Client: How does a small protein grip a surface where greasy and aromatic side chains sit among charged ones? The target is the serine/threonine-protein kinase PknE from Clavibacter michiganensis, possibly just one domain of it.

Target sequence: MQIGDGDKVVDIYLDAMCPHCREFEETSLSALLSDAAAGRAEIRVHPVAILDRLSSGSRYSTRAAADVVDVAVHHPDSVGSFLETLFAHQPEEGGSGLTDAQLGDLVRDATGEAASERGERAAYRMWVESRTAMATTGPLAETEDIPRLQGVPTVLVDGELYEGAGADGPAFSDFYSAY

Starting minibinder: VDPVNKDTGEPLTAAEIALGRRHFREYLAKARAIVDAHPDATDEEAEELIAEVSREFIERNRPFMPTIPP

Backbone model:
């Protein structure tokens, strides 16, 4: 999913259950979206579902990622707003996550419109499963720095891996400024 | 980093990207119709009902899959 059309390309692999993905959204995504709006960046969001084991069989990572895809298809200008509210309501590990109805409420809050009907949602969930499998199998089209998706968040700036994204590493703003 | 055709290694054209996106919309329409015909299906059953259509879409679009955002 693409936001903006600037020359600096940022690829972001994220999972709705990941605490470090929430932290990245809270600390870094707003500045990236401002750069995209200013014509300085192209942001590519890759919602994946590698953490479904943390939601007690409810497949929350898959269901949430599918709704990001739904918003991107029908309301591309609202993807940033939806990601913000999605991570603001991030479930605790071990619970069942938000229900489909509750996720639909977040879609309506971000877009002003209902989430897609059940058939389209099922199609998006299968798409997410296929994209997640392709990413974890590799290769990644966007980089040669890693052979496959190894964890979330995974953040690339012009194909170069930000190594601080999942740990107590350097601030993303310092890494991004170098480009 | 431009999206590439995984079979050839060459960058995808605007026409190829548009084709893959049209195929994705067709997939969504088929999946919707199948699931709407089975209103009592569970989420797992709905995914099973569309599994063949999903597989055919993926096979048809395999070279373009990394570049088909919704």
């Amino acid at each position: 999913m693409q936001i903006g059309d600037g020359d600096k390309v940022v690829d972001i692999y994220l999972d709705a259950m990941c605490p470090h993905c929430r932290e990245f959204e809270e600390t870094s995504l707003s500045a990236l979206l401002s750069d995209a709006a200013a014509g300085r960046a192209e942001i590519r969001v890759h919602p994946v579902a590698i953490l479904d084991r943390l939601s007690s069989g409810s497949r929350y990572s898959t269901r949430a990622a599918a709704d990001v895809v739904d918003v991107a298809v029908h309301h591309p200008d609202s993807v940033g707003s939806f990601l913000e509210t999605l991570f603001a309501h991030q479930p605790e590990e071990g619970g069942s996550g938000l229900t489909d109805a509750q996720l639909g409420d977040l879609v309506r809050d971000a877009t002003g419109e209902a989430a897609s009907e059940r058939g389209e949602r099922a199609a998006y969930r299968m798409w997410v499963e296929s994209r997640t499998a392709m990413a974890t199998t590799g290769p990644l089209a966007e980089t040669e720095d890693i052979p496959r998706l190894q964890g979330v968040p995974t953040v690339l700036v012009d194909g170069e891996l930000y190594e601080g994204a999942g740990a107590d590493g350097p601030a993303f703003s310092d890494f991004y400024s170098a480009y | 980093v431009d999206p590439v055709n995984k079979d050839t290694g060459e960058p995808l054209t605007a026409a190829e990207i548009a084709l893959g996106r049209r195929h994705f919309r067709e997939y969504l329409a088929k999946a919707r119709a199948i699931v709407d015909a089975h209103p009592d299906a569970t989420d797992e059953e709905a995914e099973e009902l569309i599994a063949e259509v999903s597989r055919e879409f993926i096979e048809r679009n395999r070279p373009f899959m990394p570049t088909i955002p919704p």

Consultant: It has to cover the nonpolar patches without stranding a charge. All structures and binding outcomes here are computed, and none has experimental support.

The binder's first helix sets Phe24 and Leu28 against target Tyr124, while its Arg32 pairs with target Glu120. Its second helix crosses target Met126, and its C-terminal loop reaches target Trp127 and Met134. Each candidate is compared with the parent, the best design so far.

Client: What happens with Leu28Trp and Ile68Phe?

Consultant: The predicted effect is strongly negative. In the parent, Leu28 rests on target Tyr124 and Ile68 on target Trp127. With both enlarged, the binder has no reliable placement. Crowding is plausible, but either edit could be responsible.

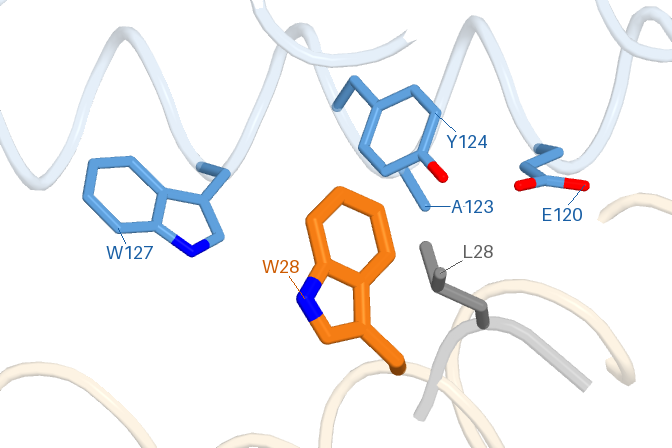
Leu28Trp beside target Glu120, Ala123, Tyr124 and Trp127, with the old side chain gray, the new one orange and target residues blue. Dashes in these pictures mark polar contacts in a single prediction; some don't hold up in repeat predictions, and the text doesn't count them.

Client: And Arg32Gln with Ala41Gln?

Consultant: Predicted binding is reduced. In the first helix, neutral Gln32 trades the salt bridge with target Glu120 for a hydrogen bond to its backbone and contact with target Gly119. Loop position 41 keeps its backbone hydrogen bond to target Arg118, so the lost charge pair is the likelier cause.

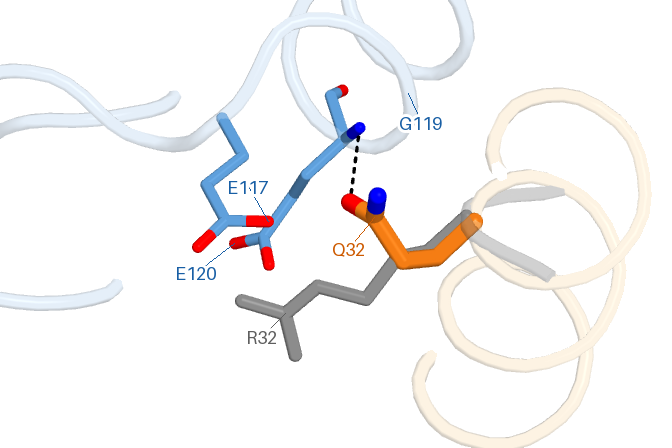
Arg32Gln with target Glu117, Gly119 and Glu120.

Client: What about Met65Phe and Pro69Val in the C-terminal loop?

Consultant: This candidate is a better predicted binder and becomes the parent. Phe65 keeps methionine's contacts with target Trp127 and Met134 and adds Arg131; a flat ring suits such a broad, largely nonpolar patch. Binder Val69 reaches target Trp127, where proline only grazed target Met1. Either edit, or both, may supply the gain.

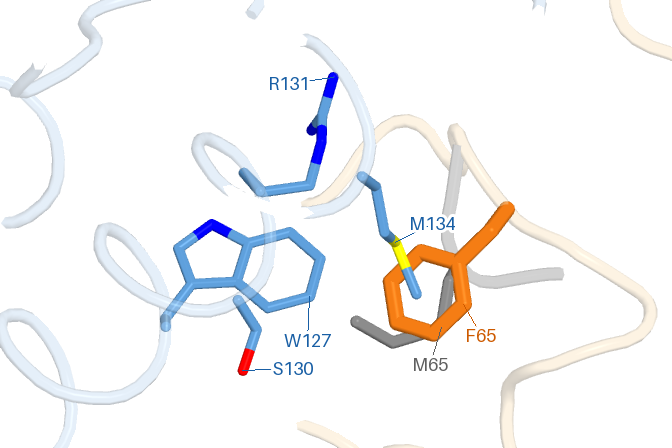
Met65Phe with target Trp127, Ser130, Arg131 and Met134.

Client: How do Val1Ile and Val35Ile fare?

Consultant: Predicted binding is sharply reduced. The N-terminal residue still touches target Glu142, and position 35 in the first helix still meets target Arg118 and Gly119. Binder Ile50 loses target Ala123, but the contacts hardly explain so large a drop.

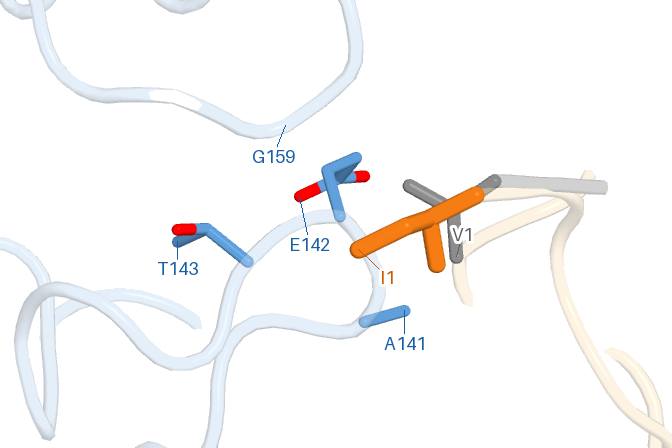
Val1Ile with target Ala141, Glu142, Thr143 and Gly159.

Client: Lys6Leu together with Ile58Val?

Consultant: The predicted effect is positive, and both edits carry forward. Lys6 has no lasting partner, whereas Leu6 settles against target Ala141. Binder Pro3 and Val4 join it there, with Val4 forming a backbone-to-backbone hydrogen bond. In the second helix, the shorter Val58 only brushes target Ser130. Anchoring the N-terminal loop seems the likelier benefit, though the edits are not separated.

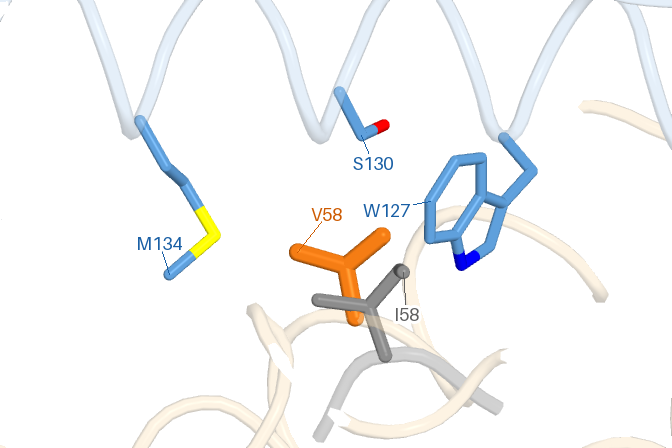
Ile58Val with target Trp127, Ser130 and Met134.

Client: What do Val4Gly and Phe65Leu do?

Consultant: They give a poorer predicted binder. Gly4 loses both the hydrogen bond and the nonpolar contact with target Ala141, and binder Pro3 and Leu6 leave that residue too. Leu65 retains target Trp127 and Met134 but misses Ser130 and Arg131. A floppier loop and a smaller hydrophobic footprint could each contribute.

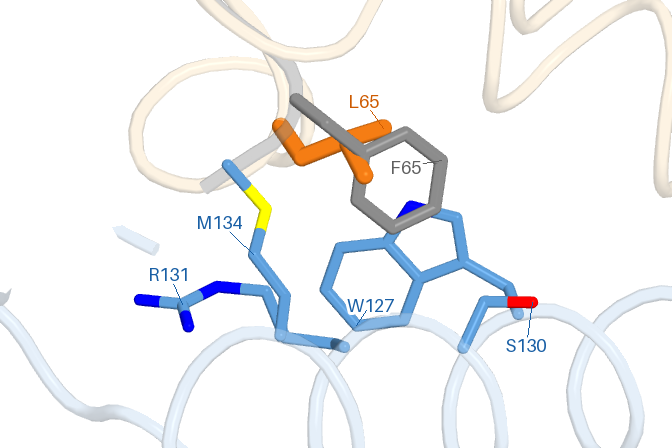
Phe65Leu with target Trp127, Ser130, Arg131 and Met134.

Client: And Val1Ala with Glu47Arg?

Consultant: Predicted binding is essentially unchanged, so the parent stays. Ala1 still touches target Asp158 but loses the backbone hydrogen bond to target Arg44. In the second helix, Glu47 pairs with target Arg59 while sitting near target Glu129. Arginine reverses this, pairing with Glu129 and facing Arg59, so one attraction and one repulsion probably just change places.

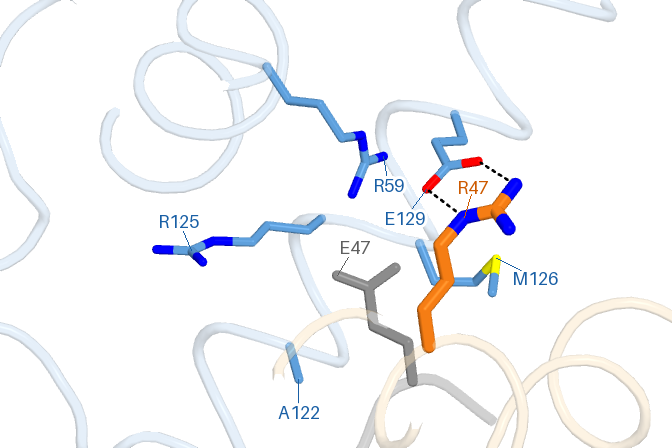
Glu47Arg with target Arg59, Ala122, Arg125, Met126 and Glu129.

Client: What comes of Arg62Pro and Phe65Asp?

Consultant: The candidate is expected to be a much weaker binder. Loop residue Arg62 lies against target Met134, and proline gives that up. Asp65 abandons the patch around target Trp127 for Ala141, close to the like charge of target Glu142. Binder Val4 also loses its backbone bond. A carboxylate is costly to bury, and proline may distort the loop as well.

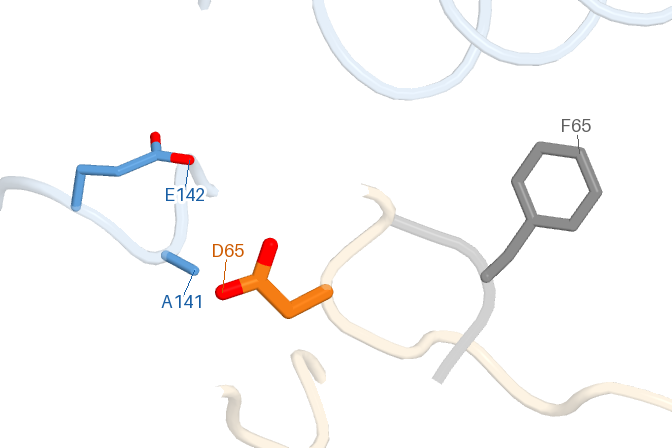
Phe65Asp with target Ala141 and Glu142, the parent overlaid on the candidate's pose.

Client: How about Pro3Val and Val69Glu?

Consultant: Predicted binding is greatly reduced. Pro3 sits against target Arg44 and Ala141, which valine only skims. Binder Glu69 keeps target Trp127 but loses the target's own Val69. Putting charge on a nonpolar spot may hurt, as may losing proline's rigidity.

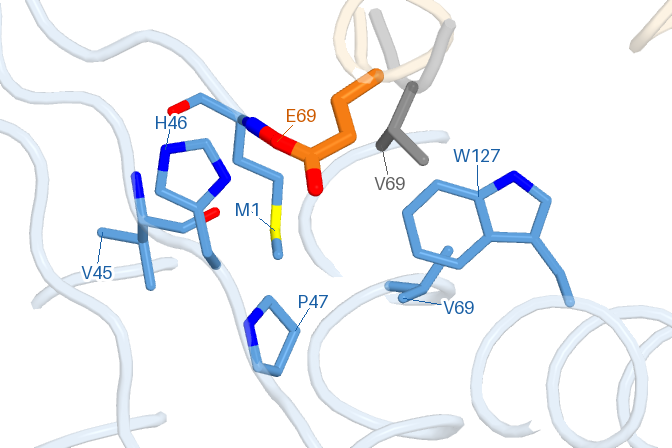
Binder edit Val69Glu with target Met1, Val45, His46, Pro47, Val69 and Trp127.

Client: Leu6Arg with Leu28Ile?

Consultant: The predicted effect is negative. Arg6 moves from target Ala141 to Met134, and binder Pro3 and Val4 lose Ala141 too, backbone bond included. Ile28 keeps target Tyr124 and adds Glu120 and Ala123. The released loop looks the likelier cause, echoing the earlier lysine at position 6, although isoleucine also favors helices less than leucine does.

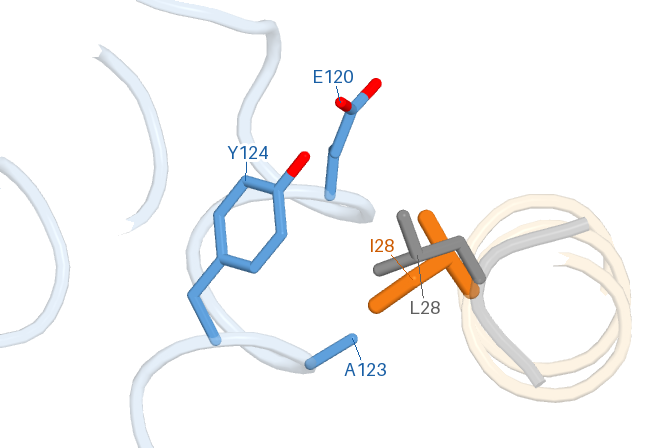
Leu28Ile with target Glu120, Ala123 and Tyr124.

Client: What about Pro3Tyr and Phe65Lys?

Consultant: This is a poorer predicted binder. Tyr3 touches target Gln2 and Arg44 but leaves Ala141, as does binder Val4. Lys65 loses target Trp127 and Met134 and brings its positive charge near target Arg131. A new backbone hydrogen bond from binder Thr67 to target Met1 apparently cannot compensate.

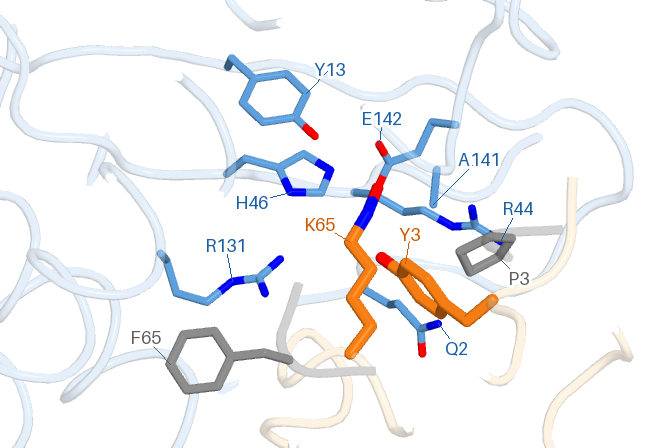
Phe65Lys and Pro3Tyr with target Gln2, Tyr13, Arg44, His46, Arg131, Ala141 and Glu142.

Client: And Pro3Leu alone?

Consultant: Predicted binding is reduced. Leucine keeps target Arg44 and Ala141 and even adds Glu142, so the contacts don't account for it. Proline's ring may hold the loop in a useful shape, which would fit the valine and tyrosine candidates too.

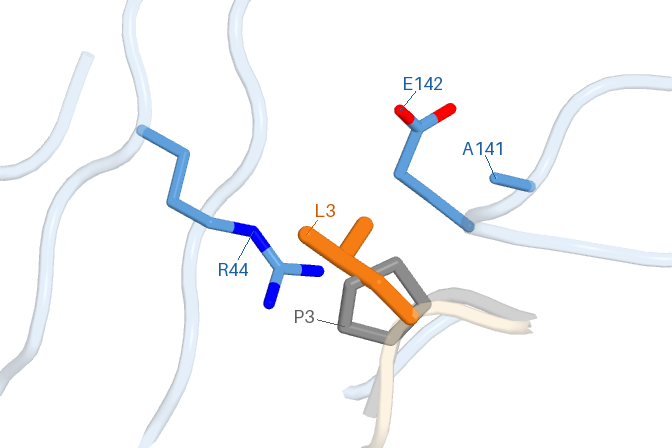
Pro3Leu with target Arg44, Ala141 and Glu142.

Client: What does His38Tyr do?

Consultant: Predicted binding is improved, and this becomes the parent. In the loop between the helices, either residue makes only glancing contact with target Arg118. Nearby, however, binder Asp43 gains a salt bridge to target Arg121, and binder Glu47 meets target Ala122. The benefit may be indirect, through how the second helix sits.

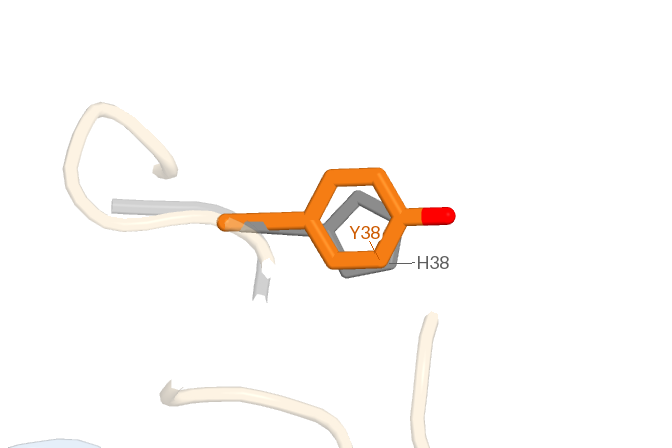
His38Tyr, with no target residue near enough to be drawn.

Client: Asp43Arg with Pro66Ala?

Consultant: The predicted effect is about neutral, and the parent is kept. Asp43, early in the second helix, pairs with target Arg121 and Arg125 but lies near target Asp100. Arginine pairs with Asp100 instead and faces target Arg63 and Arg125, while binder Glu47 picks up Arg125. Ala66 loosens the loop's contact with target Arg131 and loses Ala141. Gains and losses seem to cancel.

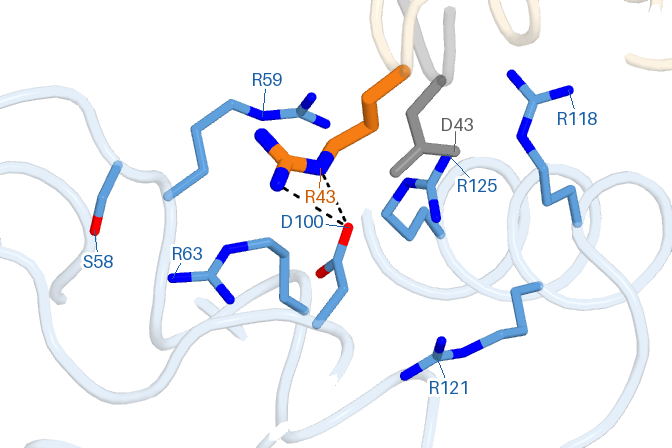
Asp43Arg with target Ser58, Arg59, Arg63, Asp100, Arg118, Arg121 and Arg125.

Client: How does Val4Tyr fare?

Consultant: It is expected to be a far weaker binder. Tyrosine still touches target Ala141, but the backbone hydrogen bond disappears, as does binder Pro3's contact there. Farther away, binder Asp43 loses target Arg121. The large ring probably keeps the two backbones from lining up.

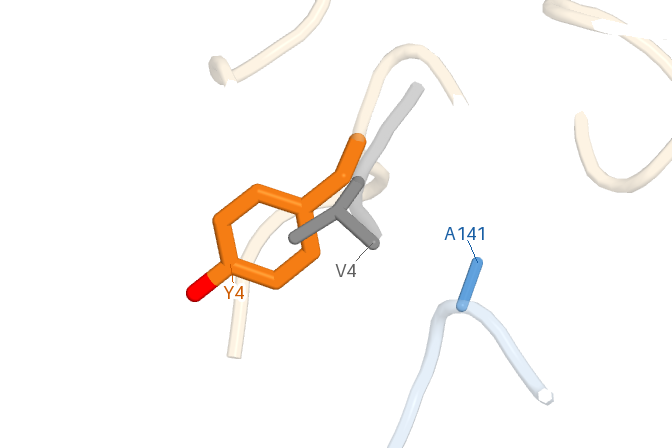
Val4Tyr with target Ala141.

Client: And Val4Ser?

Consultant: The predicted effect is strongly negative. Serine holds no persistent contact, binder Pro3 leaves target Ala141, and binder Val1 loses target Arg44 and Asp158. Alongside glycine and tyrosine, this suggests that valine's compact, branched, nonpolar side chain helps position the backbone for its hydrogen bond.

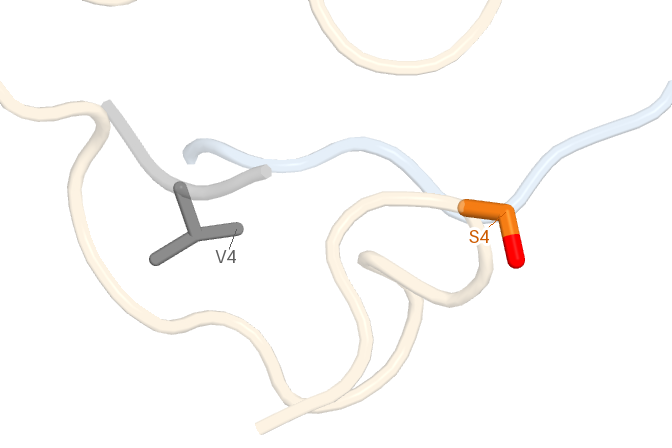
Val4Ser, the parent overlaid on the candidate's pose, with no target residue near enough to be drawn.

Client: What happens with Leu28Tyr and Arg62Tyr?

Consultant: The result is a much poorer predicted binder. The parent has Leu28 on target Tyr124 and Arg62 on target Met134, but the candidate yields no trustworthy bound structure. As with tryptophan, a ring at position 28 may be too bulky, although neither is examined alone.

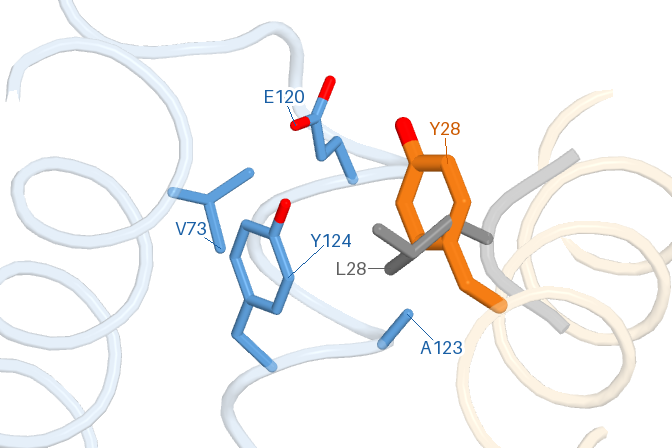
Leu28Tyr with target Val73, Glu120, Ala123 and Tyr124.

Client: Which design comes out best overall?

Consultant: The one carrying Lys6Leu, His38Tyr, Ile58Val, Met65Phe and Pro69Val. It is expected to be a much stronger binder than the start, and its interface is modelled with confidence.

Final sequence: VDPVNLDTGEPLTAAEIALGRRHFREYLAKARAIVDAYPDATDEEAEELIAEVSREFVERNRPFFPTIVP

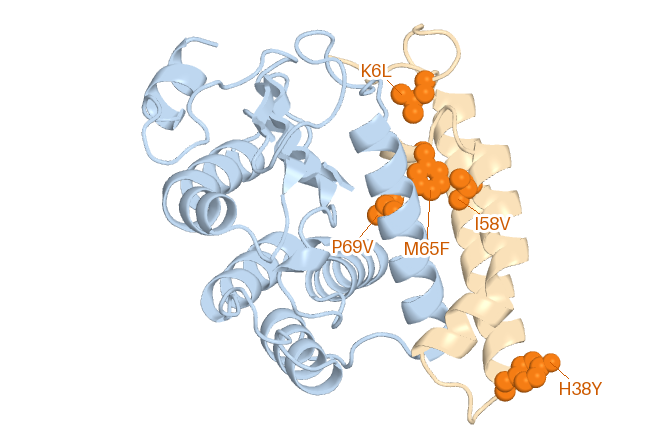
The whole final complex, with the target pale blue, the binder pale orange and side chains that differ from the start as orange spheres.

Client: So what does this target want from a binder?

Consultant: The predictions favor nonpolar cover along the target helix that carries Tyr124, Met126, Trp127 and Met134. Binder Phe24, Leu28 and Ile50 supply part of it, and the C-terminal loop adds an aromatic ring at 65 and a small hydrophobe at 69. At target Ala141, they favor a binder loop with rigid Pro3, compact Val4 making the backbone hydrogen bond, and nonpolar Leu6.

Around the edges, they favor binder Arg32 opposite target Glu120, and tyrosine at 38, which seems to act indirectly. Binder positions 43 and 47 face mixed charges and appear to tolerate either sign.

The clearest things to avoid are replacing Pro3 and putting a bulky or small polar side chain at 4. Charges at 6, 65 or 69, large rings at 28, and the isoleucine pair at 1 and 35 also look unfavorable, though that evidence comes from paired edits.